The starting design is a 79-residue minibinder that lays its second helix against a TIGR03086 family protein from Streptomyces, supported by its other helices and loops. All structures and binding effects here are computed, not measured.

Target: MNATPVDDLATVLGAVGDVLTQVREDQWHAPTPSGEWDVREVVNHMVLGDLRTAEVLCGGPGLAFGAFDPTMEDALGDEEVASFRSAGVKLLAALRQPGVLEQSFELPIGTVPGFVIVHVRTVEALVHGWDVARAIGRRLDVPEQLAEAELLFSSEAMAGAARESMPFASPEPVADDAPALDRLAAFLGRPVAPEGLSSL

Starting design: MTLKEKIDKAADSIIEKYEKSGKPISPSAYFLIVVLQYYKNKINDDDDDDDDDDAKKKIEKALDSVKNFPDNKDLNYLF

Co-folded model of the target and the binder:
């Protein structure tokens, strides 16, 4: 039985929610590997992204630049985990509407097909979920094939791209047999040194 | 410059901003590059086929978005 891309996103959102239950009160302002945001800002960005994308998928108005800026609006409130899970439910419901994946939608960067939006939200959840997990000393536990699928999608979307079109370099190479999620994080320029383990 | 060359330069510009900053690329900026490459692969420079015009318009709009993001903060929250 093969899960659909939307079912895969649901799995990732569940895993991120589980990581969020492990954030201690004193960790919400810890720095993250994102290089820009602390834990709370990363989570707020994910929630804003899920809510605003769901609104567009349901026929809402086009989004202005800044709609996903975690420093301009607080979508978390006092119940961070509940807010994250609620936004995920709304996004998944929007993506499951008949015909949405074959339709195109206006986002701040332009017109984007619904099936691409699924991958956008999935990579956002995987990579920013990884950022949070690393910041609190935990792991984002996702099935290996989910991260592999996003690496494959990206590889196919960038097929034939010259080397100068590769967007990033990790500070250090990651092993080809490293977990797929770590390879994805490294692909996006994050340092993926083993967590407290001196691998030889 | 061809449209494909403009796409490549826009992608290089995004990468260069992150390299200069020393910060890892955001998933948002990454997916802007992915979208540009996706549409680049759908156009054919040598044909100038009228069926390409919708894809070319989408690409030009995305390129204009890149020009409107003068620093990395804007690129961190496109999605």
């Amino acid at each position: 039985m093969n899960a659909t891309p939307v079912d895969d996103l649901a799995t990732v959102l569940g895993a991120v929610g589980d990581v969020l239950t492990q954030v201690r009160e004193d960790q919400w302002h810890a720095p993250t590997p994102s290089g820009e945001w602390d834990v709370r800002e990363v989570v707020n960005h994910m929630v804003l992204g899920d809510l605003r994308t769901a609104e567009v998928l349901c026929g809402g108005p086009g989004l202005a630049f800044g709609a996903f800026d975690p420093t301009m609006e607080d979508a978390l409130g006092d119940e961070e985990v509940a807010s994250f899970r609620s936004a995920g439910v709304k996004l998944l419901a929007a993506l499951r509407q008949p015909g949405v994946l074959e339709q195109s939608f206006e986002l701040p960067i332009g017109t984007v097909p619904g099936f691409v939006i699924v991958h956008v939200r999935t990579v956002e959840a995987l990579v920013h979920g990884w950022d949070v997990a690393r910041a609190i000393g935990r792991r984002l536990d996702v099935p290996e094939q989910l991260a592999e699928a996003e690496l494959l999608f990206s590889s196919e979307a960038m097929a034939g791209a010259a080397r100068e079109s590769m967007p990033f370099a990790s500070p250090e190479p990651v092993a080809d047999d490293a977990p797929a999620l770590d390879r994805l994080a490294a692909f996006l320029g994050r340092p993926v040194a083993p967590e407290g383990l001196s691998s030889l | 410059m061809t449209l494909k060359e403009k796409i490549d330069k826009a992608a290089d510009s995004i990468i260069e901003k992150y390299e200069k900053s020393g910060k890892p690329i955001s998933p948002s900026a990454y997916f802007l590059i992915v979208v540009l490459q996706y549409y680049k692969n759908k156009i054919n420079d040598d044909d100038d086929d009228d069926d390409d015009d919708d894809a070319k318009k989408k690409i030009e709009k995305a390129l204009d978005s890149v020009k409107n993001f003068p620093d990395n903060k804007d690129l961190n929250y496109l999605f």

Binder Tyr30 and Phe31 meet a largely hydrophobic surface, while Ile25, in the preceding loop, forms a backbone hydrogen bond with target Leu188.

## Mutant 1

Ile15Tyr with Pro27Ile ranks worse. Binder Ile15 originally rests against target Met166 and Pro167, and Pro27 against Glu124, Val127 and His128. The larger replacements may crowd these sites, but the mutant cannot be placed reliably.

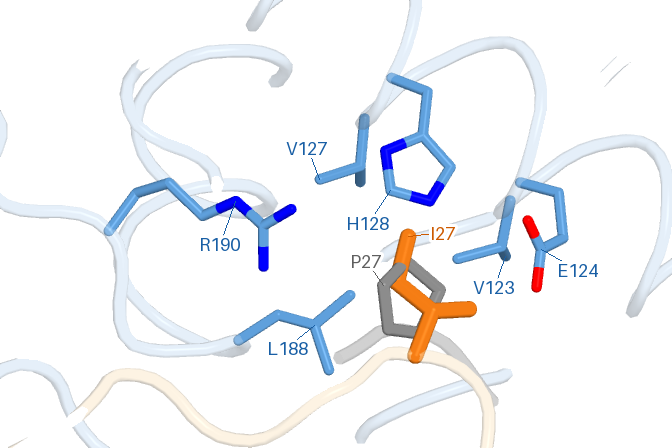
Pro27Ile near target Glu124 and His128, with the old side chain gray, the new one orange and target residues blue. Dashes in these pictures mark polar contacts in a single prediction; some don't hold up in repeat predictions, and the text doesn't count them.

## Mutant 2

The predicted effect of Pro27Asp and Gln37Lys is positive. The pose shifts, and Asp27 hydrogen-bonds to target His45 and His128, while Lys37 trades contact with target Met158 for Ala157 and a bond to the Glu156 backbone. These gains appear to outweigh the like charge of target Glu124 near Asp27 and the loss of hydrogen bonds from binder Ile25 and Ser28. This becomes the working design.

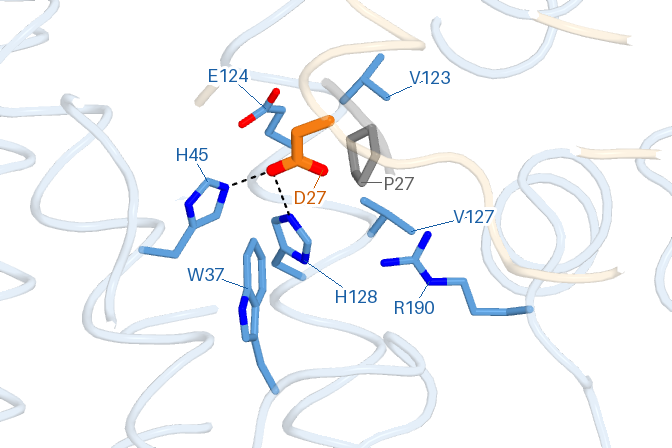
Pro27Asp beside target His45, Glu124 and His128.

## Mutant 3

With Ile25Tyr, Tyr30Met and Lys61Met, predicted binding is far weaker. No dependable pose emerges. The mutations remove Tyr30's hydrogen bond to target Ser154 and Lys61's salt bridge to target Glu106, and add bulk beside target Leu188; any of these could contribute.

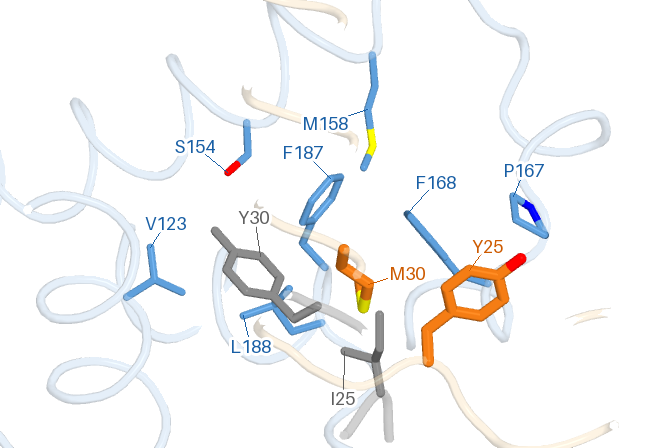
Tyr30Met and Ile25Tyr near target Ser154, Phe168 and Leu188.

## Mutant 4

Combining Ile25Met, Val35Asp and Leu78Met ranks far worse. The new arrangement is uncertain, but binder Val35 previously lies against target Ile109 and Val112, where a carboxylate would shed water with little compensation. That is a plausible cause, though not an isolated one.

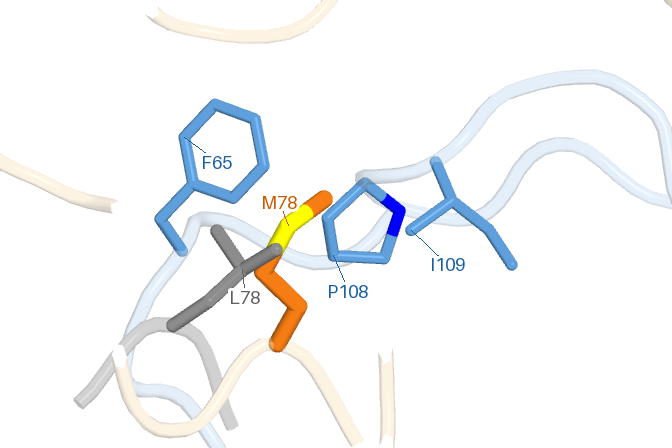
Leu78Met with target Phe65, Pro108 and Ile109.

## Mutant 5

Tyr18Trp and Phe79Asn together strengthen predicted binding. Position 18 exchanges target Phe168 for Met158, Pro171 and Leu188, a nonpolar patch suited to a broad indole. Position 79 gives up hydrophobic packing for a backbone hydrogen bond with target Asp69. Either could account for the gain, and both are kept.

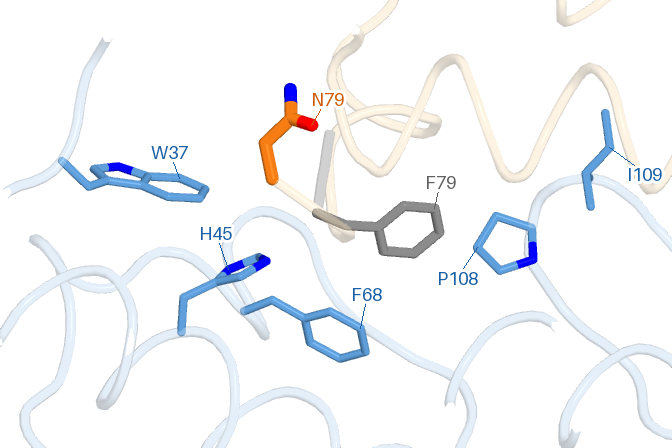
Phe79Asn near target Phe68, Pro108 and Ile109.

## Mutant 6

The mutant carrying Asp12Ser, Glu19Leu and Ala62Leu ranks better. Leu19 replaces a salt bridge to target Arg163 with packing against Pro171. Ser12 loses the bond to the target Ala162 backbone, Leu62 only grazes target Ile109, and binder Tyr30 regains contact with target Met158. Nonpolar packing may be worth more here than the lost polar links. All three mutations join the working design.

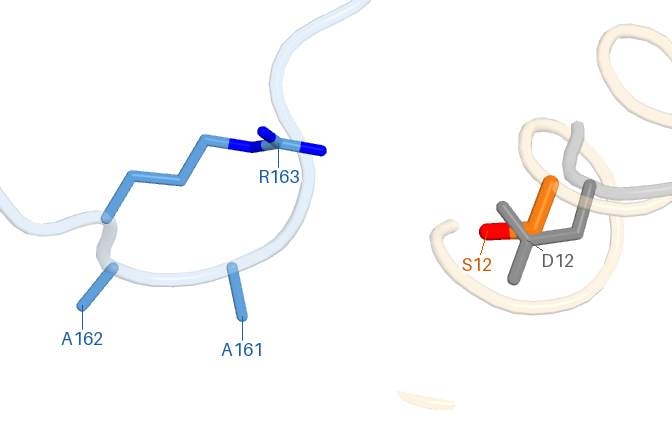
Asp12Ser beside target Ala161, Ala162 and Arg163.

## Mutant 7

For Asp8Ala, Ser13Ala and Leu78Phe, the predicted effect is strongly negative. Beforehand, Asp8 merely brushes target Ala161, Ser13 has no lasting partner and Leu78 touches target Phe68. These modest contacts do not explain why the mutant lacks a reliable pose.

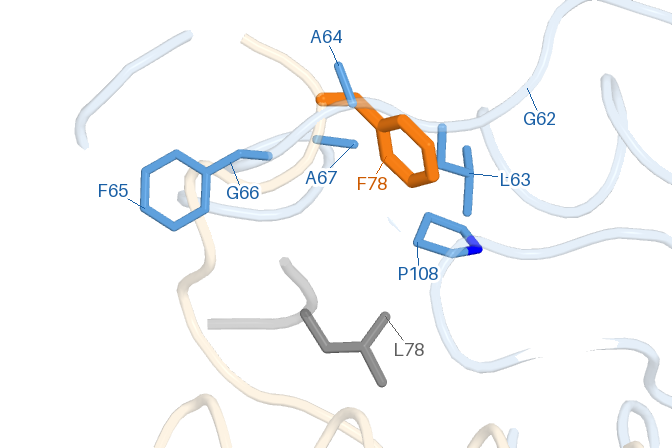
Leu78Phe, overlaid on the working design's pose, near target Phe65 and Pro108.

## Mutant 8

Ala11His with Ile25Leu leaves predicted binding about the same. His11 reaches target Met158 and the Ala157 backbone, while Leu25 preserves the hold on target Leu188 and adds a backbone bond to Arg190. The extra contacts bring no net benefit, and neither mutation is retained.

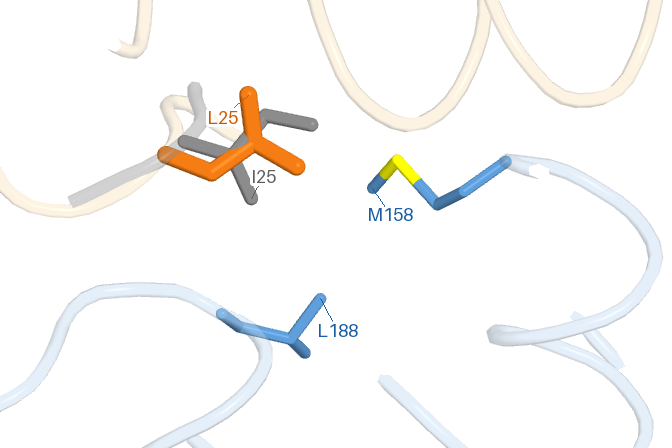
Ile25Leu with target Met158 and Leu188.

## Mutant 9

Pairing Ala11His with Tyr30Phe has a roughly neutral predicted effect. His11 repeats its contacts. Phe30 loses the hydrogen bond to target Ser154 but still fits against Val123, Ser154, Met158 and Leu188, suggesting that the ring matters more than the hydroxyl. The working design stands.

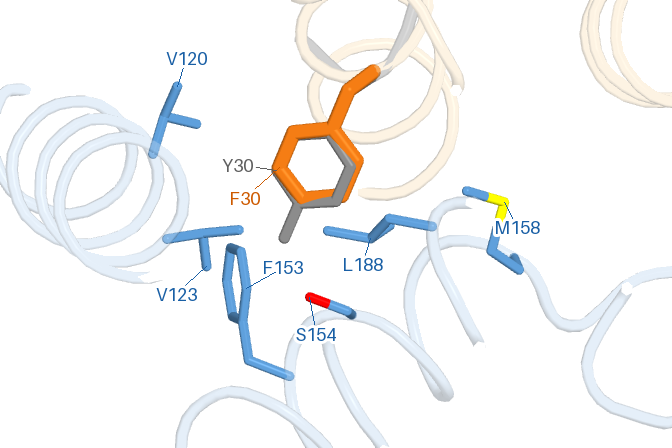
Tyr30Phe among target Val123, Ser154, Met158 and Leu188.

## Mutant 10

Leu32Phe, Ser65Asn and Leu78Phe together rank about level with the working design. Phe32 stays on target Ile109, Asn65 bonds to the backbone of target Pro108 and Ile109, and position 78 moves from target Phe68 to that same pair. The loop seems to accommodate aromatic rings in this combination, but nothing is carried forward.

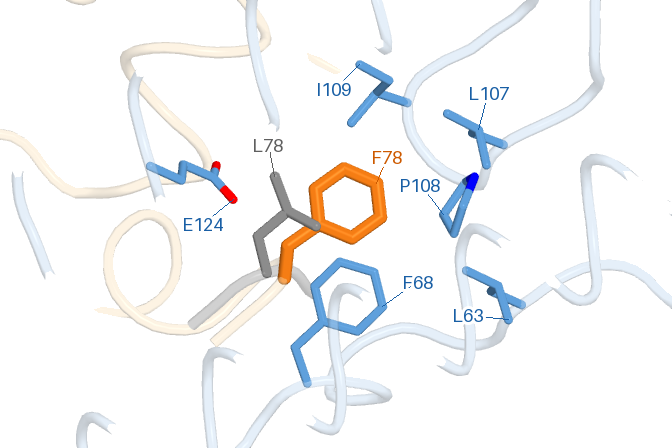
Leu78Phe near target Phe68, Pro108 and Ile109.

## Mutant 11

Asp8Ala plus Tyr30Phe makes predicted binding much weaker. The complex cannot be modelled with confidence. Asp8Ala is shared with mutant 7, whereas Tyr30Phe and Leu78Phe are each tolerated in other company, so suspicion falls on losing binder Asp8. Its faint target contact offers no explanation.

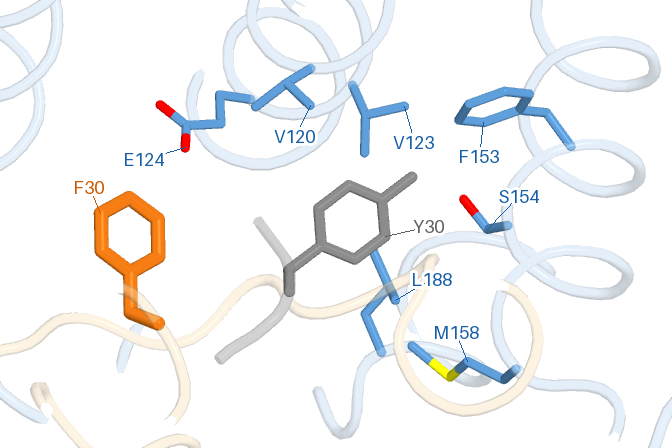
Tyr30Phe, superimposed on the working design's pose, near target Val123 and Ser154.

## Mutant 12

With Lys23Gln, Ile33Glu and Val34Pro, the design ranks far worse. Its placement is unresolved. Gln23 cannot keep the salt bridge to target Glu36, and Glu33 puts charge where isoleucine meets target Ala157 and Met158. Proline may also distort the binder helix where Val34 sits against target Val120 and Phe153.

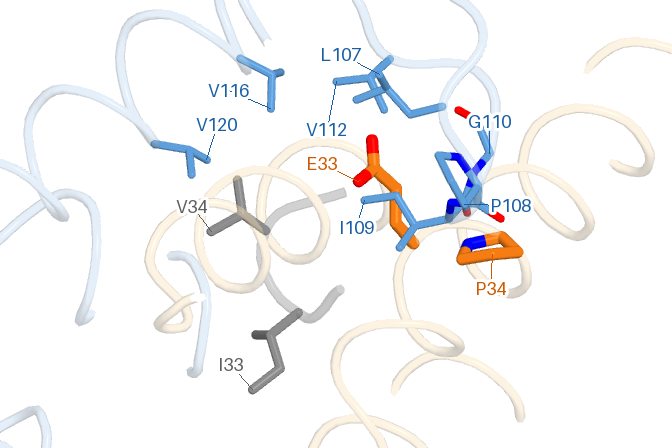
Val34Pro and Ile33Glu, laid onto the working design's pose, with target Val112, Val116 and Val120.

## Mutant 13

Leu19Met, Ile25Val and Asp27Tyr have a large negative predicted effect. Met19 retains target Pro171 and Val25 retains target Leu188, but Tyr27 abandons both histidine hydrogen bonds to lie against target Phe68, Val120 and Glu124. That loss is the likeliest cause, although binder Tyr38 also leaves target Phe115.

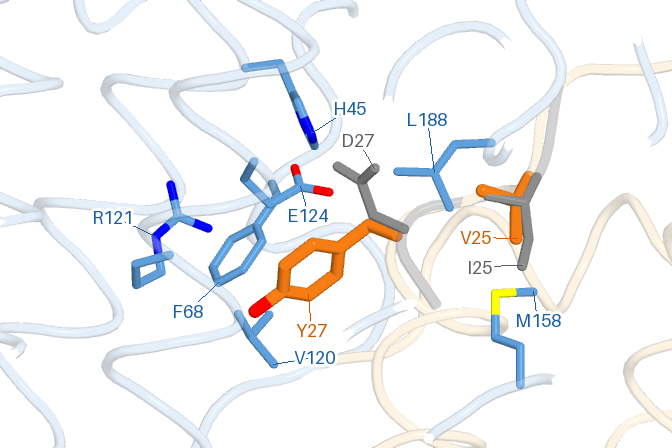
Asp27Tyr and Ile25Val near target His45, Glu124 and Leu188.

## Mutant 14

After Pro24Asn and Leu75Ile, predicted binding is far weaker. Asn24 bonds to the backbone of target Pro33, Ser34 and Arg190 but packs less widely than proline, and Ile75 loses target Ile109. Binder Asp27 and Val34 also lose packing against target His128 and Val120, respectively. The new bonds apparently cannot repay a looser fit.

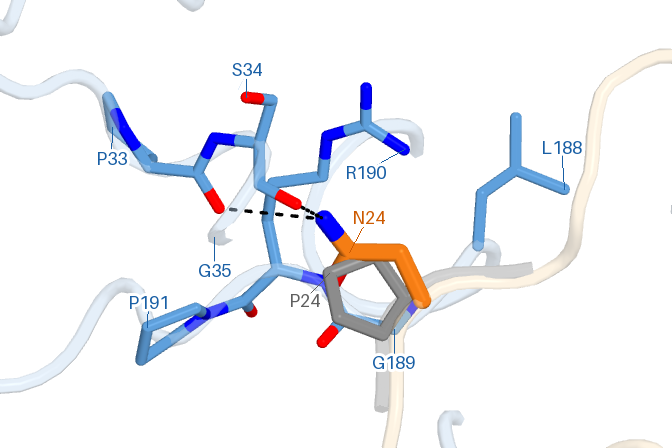
Pro24Asn beside target Pro33, Ser34 and Arg190.

## Mutant 15

Tyr30Phe with Ser65Asn ranks essentially the same. Phe30 again keeps the ring contacts without the bond to target Ser154, and Asn65 only skims target Pro108. Neither is adopted.

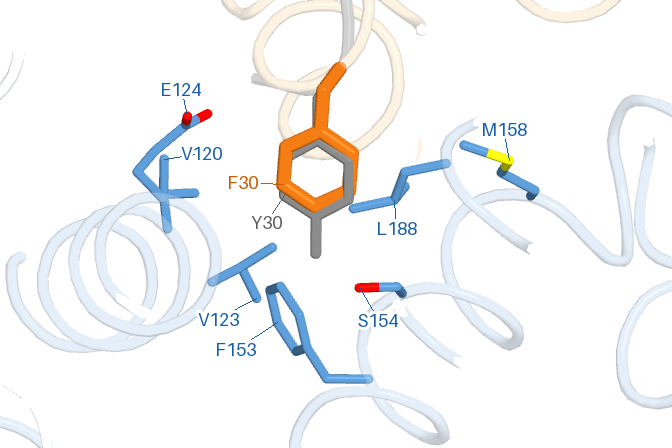
Tyr30Phe with target Val123, Ser154 and Leu188.

## What the target favors

The best design is mutant 6, which ranks far better than the start and has a confidently predicted interface. It carries Asp12Ser, Tyr18Trp, Glu19Leu, Pro27Asp, Gln37Lys, Ala62Leu and Phe79Asn.

Final design: MTLKEKIDKAASSIIEKWLKSGKPISDSAYFLIVVLKYYKNKINDDDDDDDDDDAKKKIEKLLDSVKNFPDNKDLNYLN

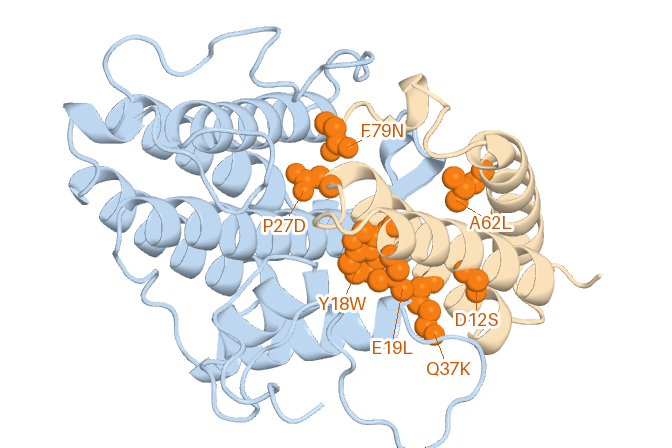
The final complex, with the target pale blue, the binder pale orange and side chains that differ from the start as orange spheres.

Because the mutations come in groups, individual preferences remain inferences. The predictions favor an intact second helix with an aromatic ring at binder position 30 and nonpolar side chains at 31 to 35, covering target Ile109, Val112, Val120, Phe153 and Met158. Polar anchors flank this face: binder Asp27 for target His45 and His128, and Lys37 for the target Glu156 backbone. They also favor hydrophobic Trp18 and Leu19 against target Pro171, and a binder loop with Lys23, Pro24 and isoleucine or leucine at 25, its backbone paired with target Leu188.

The predictions disfavor combinations that put charge or proline into the nonpolar face, replace Asp27 with a bulky ring, disturb Pro24 and Leu75, or remove Asp8. Additional hydrogen bonds do not by themselves ensure stronger predicted binding.